A glutamate in a loop near the start of the target chain stood out in a site otherwise rich in aromatic rings. The target was the C-terminal domain of a VgrG3-like type VI secretion spike protein from Selenomonadales, and the binder was a nanobody. All structures and outcomes here came from computation, and no affinity was measured.

Target sequence: MKLGDLSAKYESNGDPGAISSGEGDAGGVSYGAYQFAANAGVPGQFVAWLKQIGYLYADELAEAGVPGCDEFSDAWLRAAARDPDGFLAAQHEFVRQSYYEPAREQALAAGINIDGCSFALQNVVWSAAVQYGAYYVKELFEDAATQLGVTSAADADDAALIQAIYDVRASDEWTTGSPELRPGLIARFEAECRDALAALDSE

Starting nanobody: EVQLVESGGGVVQPGGSLRLSCVASRIKNPLNVPAWYRQTPGNQRDWLATIHILHAAQYADSVKGRFTVSRDNAKNTVYLQMNSLRPEDTALYYCRDWQPPYWGQGTLVTVSS

Structure prediction before any mutation:
């Protein structure tokens, strides 16, 4: 398991060229290994970042119109076909810098040094960051500590903390914004928790 | 604390369009997983759409294909684009952020001739 694989299983299974549109989702197209949603503005942010770092196909993507349109989707597919490993690596690094690293900072503000934790727990942090954003990773750890009855999440071993995090993610409070999706989210979180605990055991 | 302010409501003819906005005006936390709801008098609030920080939005079946949610994180704002409006879309429209759950005051949409 590599960093980010825990959540990627439920996204695109690591395909940098993946493009999907939700049935009945007007204007909703998602791109790449991490399924960057056009209606969340993420593909545009990614292309701006690609220009900043000098990625070879950044200008072609930037000139291909708005994310979600056929021209942009065709340009995405061309970048993935021409440079599958490099395009995947760029997508991974964008998510790491834009979501995972800020989430580590928020966990540190909650008293948790993620770099000193298991790789399984680092993957759990990545999964939460891409779903909720970095800011809410701190609240997630605080709620998990409360559920465990400890003052700080740093006082729990990684297996107990992983289980508590997924119990919190599956709770009514943390799923209330997606009421029709709640059964699928609970099922995903139960499966993802099993995957994370299995990864922890293999370390 | 987060305070949410909806705007963009008004009177529109059937088949028309409106764009609603929801702005978080006091930011302890940025918007997390905002959602749109609507309510008619005497009824519970009906969920319409949810948008995530990175991943695709989800929609209630009643609005799929007609409504699109989007967000601008730099402005801490969420939008609901409503197209092909029908008289049954007449309601008070609310945005909500999931954690902790805050409601705005709502913005009224009236679809009539």

Residues were numbered sequentially along each chain, without an antibody numbering scheme. The nanobody's CDR2 loop lay beside that glutamate, the target's E11, while CDR1 and CDR3 met the target's Y132, Y135, Y136 and W174. Every substitution was made in the nanobody, on the best design so far, called the reference.

## Design 1: CDR1 and CDR2

N32→Y in CDR1, together with T50→S, A56→Y and Q58→M in CDR2, had a strongly negative predicted effect. In the reference, N32 rested against the target's Y136, T50 hydrogen-bonded to the backbone of G177, A56 grazed the surface and Q58 touched L181. The new tyrosines may have been too bulky, but the variant could not be placed reliably on the target, so the cause remained open.

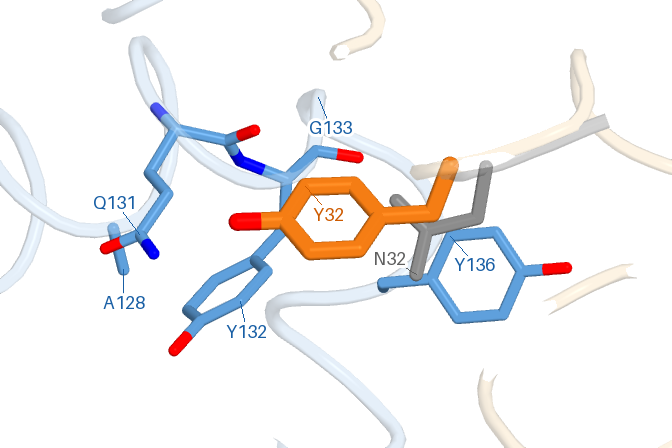
N32→Y, laid onto the earlier pose, is shown near the target's Q131, Y132 and Y136, with the old side chain gray, the new one orange and target residues blue. In every panel, a dashed line is a polar contact in that particular model; the text goes by what most predictions agree on, which may be fewer bonds.

## Design 2: position 99

For Q99→R in CDR3, the predicted effect was positive. The glutamine had lain against the target's Y136 and hydrogen-bonded to E173. The arginine reached W174 and formed salt bridges with E139 and D143. A long, positively charged side chain plausibly suited this acidic patch better than a neutral amide. This design became the reference.

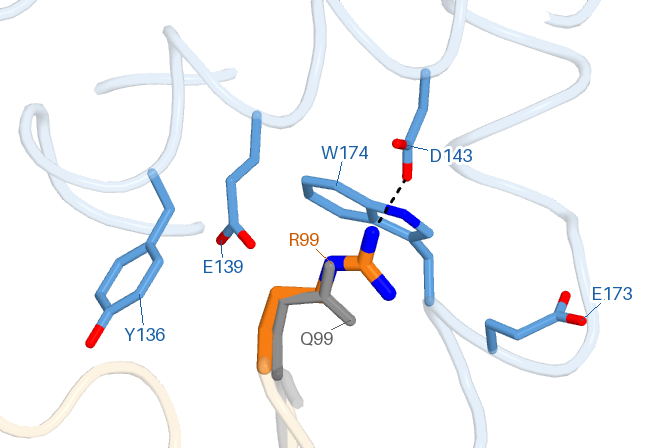
Q99→R is shown with the target's Y136, E139, D143, E173 and W174.

## Design 3: positions 34 and 98

Pairing P34→V in CDR1 with W98→F in CDR3 gave a positive predicted effect. Neither residue at position 34 made lasting contact with the target. Phenylalanine kept the tryptophan's contacts with the target's Y132 and W174 and added Y136, to which the nanobody's D97 also gained a hydrogen bond. The smaller ring may have fitted this aromatic cluster better, although replacing the proline could have changed the shape of CDR1. Both substitutions entered the reference.

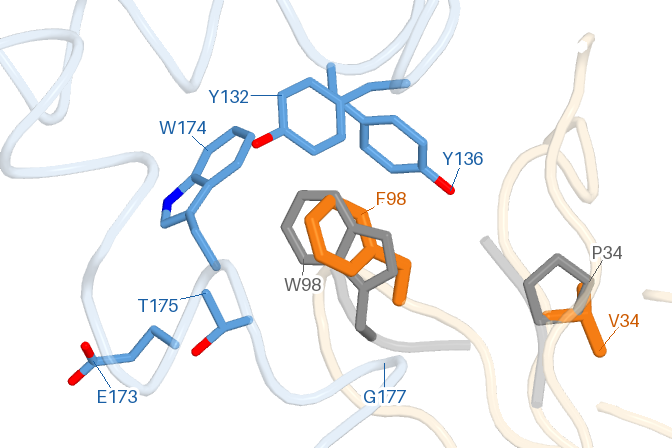
W98→F and P34→V are shown with the target's Y132, Y136, E173 and W174.

## Design 4: positions 35 and 99

The predicted effect of A35→Y in CDR1 with R99→W in CDR3 was strongly negative. The nanobody shifted, and position 35 exchanged the target's G177 for N39 and A40. Tryptophan at 99 touched Y132 but could not replace the salt bridges to E139 and D143. Lost charge, added bulk or both may have been responsible, and neither substitution was kept.

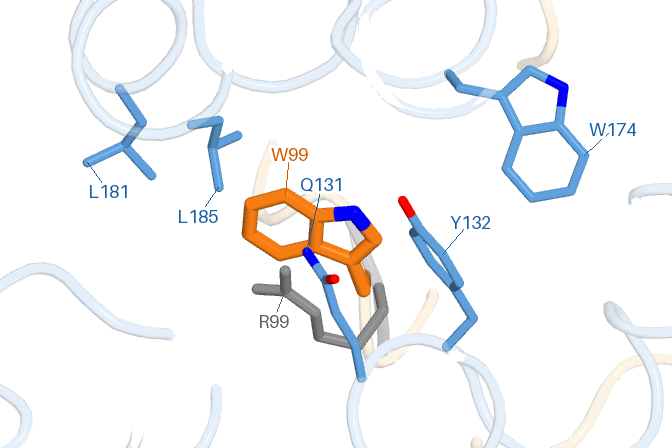
R99→W is shown near the target's Q131, Y132 and W174, with the old binder laid onto the new pose.

## Design 5: positions 58 and 98

Q58→F in CDR2 and F98→S in CDR3 produced a large negative predicted effect. Position 58 still touched the target's L181. The serine, however, left the cluster of Y132, Y136 and W174 and only brushed nearby residues, and the nanobody's D97 lost its hydrogen bond to Y136. Removing the ring was the likelier cause, though it was not tested alone.

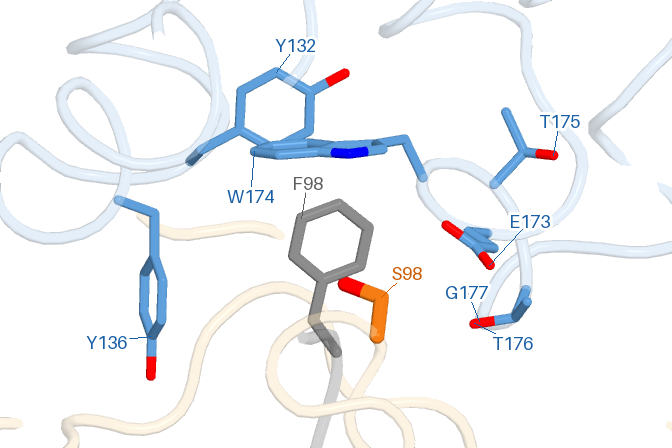
F98→S is shown with the target's Y132, Y136, E173 and W174.

## Design 6: position 33

On its own, V33→I in CDR1 had a negative predicted effect. Valine had only skimmed the target's Q131, Y132 and Y136, whereas the longer isoleucine settled against Y132. Elsewhere, the nanobody's R96 stopped pressing against the target's T176. These small changes did not clearly explain the result, and the reference kept valine.

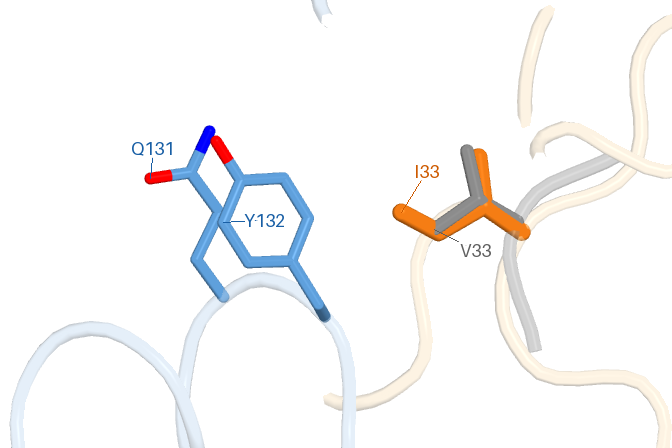
V33→I is shown beside the target's Q131 and Y132.

## Design 7: position 31

With L31→K in CDR1, the predicted effect was essentially neutral. Leucine had made no persistent contact, and lysine merely grazed the target's Q45 and Y99, as expected of a peripheral position. The backbones of nanobody residues V33 and I53 gained hydrogen bonds, but its D61 came close to the like-charged target residue E180. The reference was unchanged.

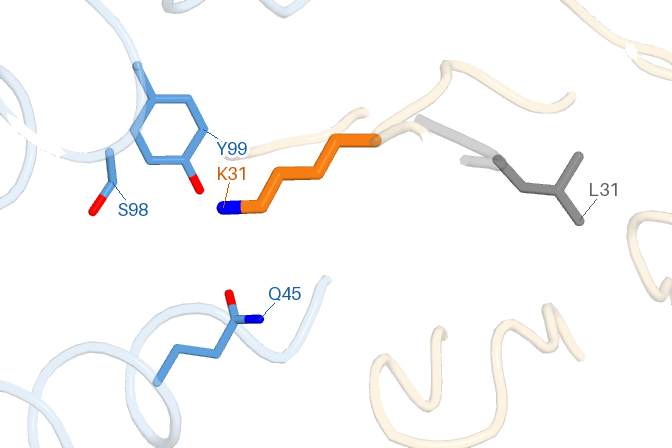
L31→K is shown near the target's Q45, S98 and Y99, with the old binder laid onto the new pose.

## Design 8: positions 30, 53, 96 and 98

Combining P30→K in CDR1, I53→E in CDR2, and R96→S and F98→L in CDR3 made the predicted effect strongly negative. In the reference, P30 touched the target's Y135, I53 lay against Y99 and G133, R96 hydrogen-bonded to T176, and F98 occupied the aromatic cluster. Burying a glutamate or losing the ring could each have been costly, but no dependable model of the complex emerged to distinguish the possibilities.

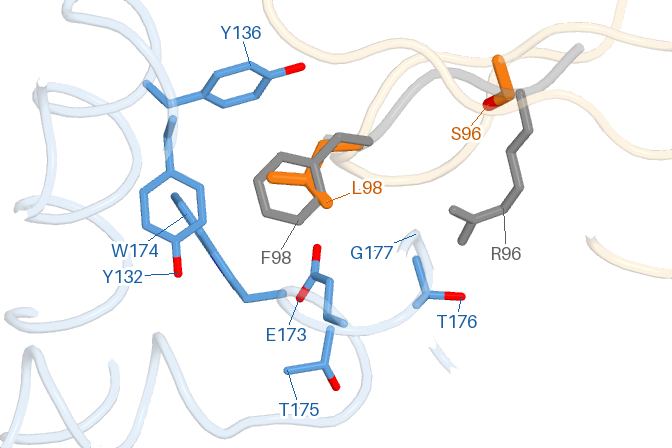
F98→L and R96→S are shown with the target's Y132, Y136, W174 and T176.

## Design 9: positions 54 and 55

The neighboring CDR2 substitutions L54→Y and H55→N were negative in their predicted effect. Tyrosine retained the leucine's contacts with the target's F36, V42, Y99 and V130 and added Y34. Asparagine hydrogen-bonded to the backbone of Y34 and Q35 but lost the histidine's bond to E11 and its contact with V130. That loss may have mattered, as may the nanobody's R96 leaving T176. The pair was discarded.

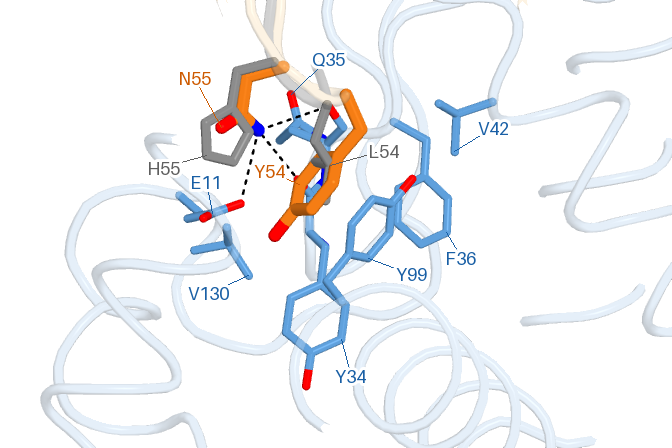
L54→Y and H55→N are shown with the target's E11, Y34, F36, V42, Y99 and V130.

## Design 10: positions 54 and 96

When L54→Q in CDR2 accompanied R96→F in CDR3, the predicted effect was strongly negative. The nanobody bound in a different orientation in the model. Glutamine abandoned the hydrophobic pocket around the target's F36 and V130, while position 96 lost its hydrogen bond to T176 and touched A26 instead. A polar amide was probably a poor match for that pocket, although either substitution could have driven the move.

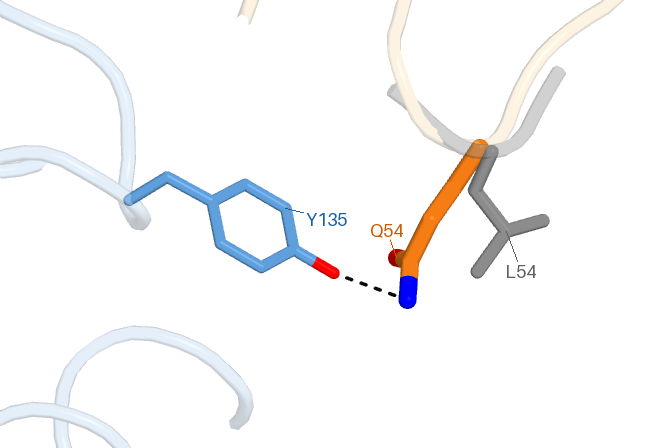
L54→Q is shown near the target's Y135, with the old binder laid onto the new pose.

## Design 11: all three loops

N29→F and N32→I in CDR1, H55→M in CDR2 and R99→N in CDR3 together had a large negative predicted effect. The CDR1 substitutions gave up hydrogen bonds to the target's Y135 and the backbone of Y132, though I32 found Y135. Methionine touched Q131 but lost the bond to E11. Asparagine at 99 offered a hydrogen bond to E139 in place of the salt bridges. With polar contacts lost in every loop, no single substitution could be blamed.

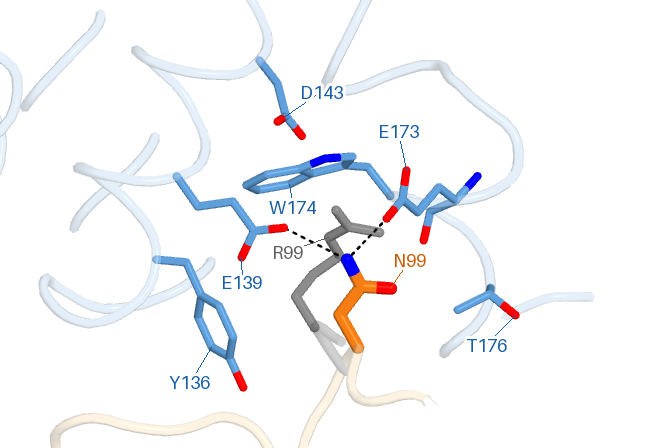
R99→N is shown with the target's Y136, E139, D143, E173 and W174.

## Design 12: position 58

Shortening a CDR2 side chain by Q58→N led to a negative predicted effect. Both amides touched the target's L181, so the local contacts did not explain the difference. Farther away, the nanobody's R96 lost its hold on the target's T176, and its D61 approached the similarly charged E180. The shorter residue may have altered how the nanobody sat, and glutamine was retained.

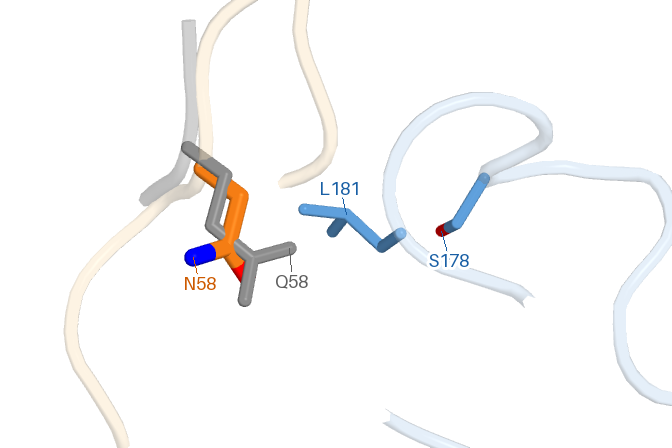
Q58→N is shown with the target's S178 and L181.

## Design 13: position 55

A negative predicted effect followed H55→T in CDR2. Histidine had hydrogen-bonded to the target's E11 and the backbone of Y34 while resting against Q35 and V130. Threonine made only glancing contacts, probably because it was too short to span these partners. This isolated change supported the suspicion that losing histidine had contributed in designs 9 and 11.

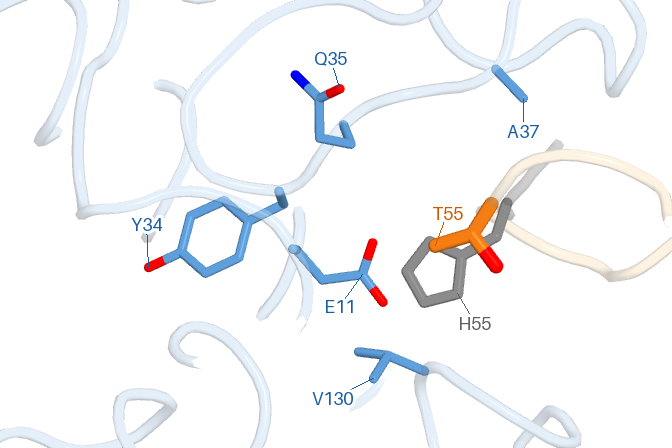
H55→T is shown with the target's E11, Y34, Q35, A37 and V130.

## Design 14: CDR1 and position 54

For P30→S, N32→L and V33→I in CDR1, with L54→I in CDR2, the predicted effect was positive. Position 30 released the target's Y135, which the nanobody's L32 and I27 now covered. Position 32 gave up its contacts with Y132 and Y136, while I33 lay against both rings and hydrogen-bonded to Y136 through its backbone. I54 lost V42 but stayed against F36, Y99 and V130, keeping the backbone bond to A37.

V33→I had been unfavorable alone, so either its new neighbors changed its fit or the other substitutions outweighed it. All four passed into the reference.

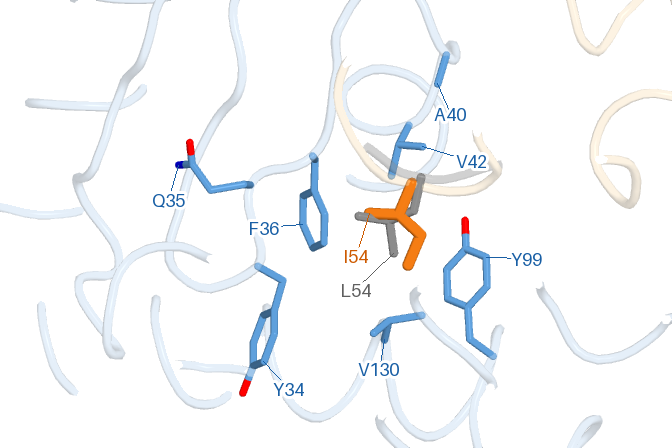
L54→I is shown with the target's F36, V42, Y99 and V130.

## Design 15: positions 52 and 58

H52→G and Q58→S, both in CDR2, gave a negative predicted effect. Glycine lost the histidine's faint contacts with the target's A40 and S178, while serine still touched L181. Elsewhere, the nanobody's I33 separated from the target's Y136 and its H55 from V130. Glycine may have loosened the loop, or the shorter residue at 58 may have been unfavorable, as in design 12. Neither was kept.

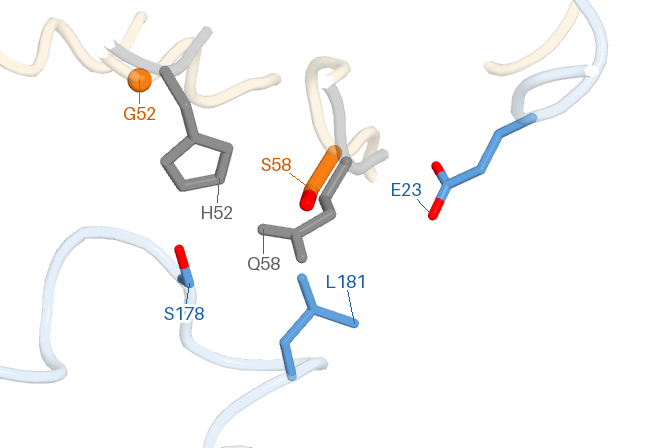
Q58→S and H52→G are shown with the target's E23, S178 and L181.

## What the predictions favored

Design 14 was the best overall, with a confidently modelled interface and a large predicted improvement over the start. It carried P30→S, N32→L, V33→I, P34→V, L54→I, W98→F and Q99→R.

Final nanobody: EVQLVESGGGVVQPGGSLRLSCVASRIKNSLLIVAWYRQTPGNQRDWLATIHIIHAAQYADSVKGRFTVSRDNAKNTVYLQMNSLRPEDTALYYCRDFRPPYWGQGTLVTVSS

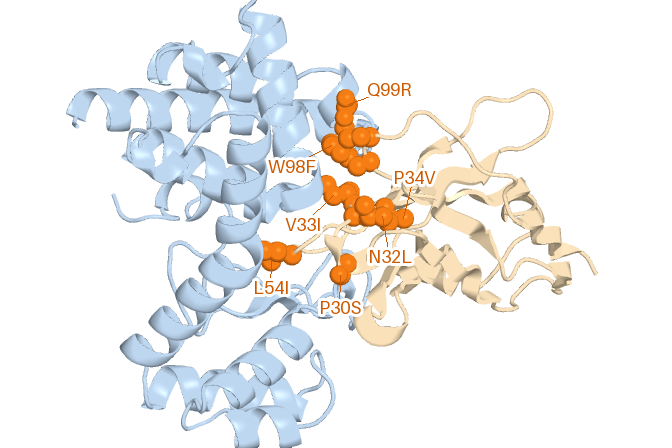
The whole final complex is shown with the target pale blue, the binder pale orange and side chains that differ from the start as orange spheres.

Single substitutions gave the clearest guidance. The predictions favored arginine at nanobody position 99, facing the target's E139, D143 and E173; histidine at 55, bridging E11 and the backbone of Y34; and glutamine over asparagine at 58, beside L181.

Combined substitutions pointed, less directly, to phenylalanine at 98 among the target's Y132, Y136 and W174, and to leucine or isoleucine at 54 in the pocket of F36, Y99 and V130. Aliphatic residues at 32 and 33 suited the target's tyrosines when introduced with their accompanying changes, while position 31 tolerated lysine.

The predictions argued against removing the positive charge at 99, the histidine at 55 or the ring at 98, and against placing a polar side chain in the pocket at 54.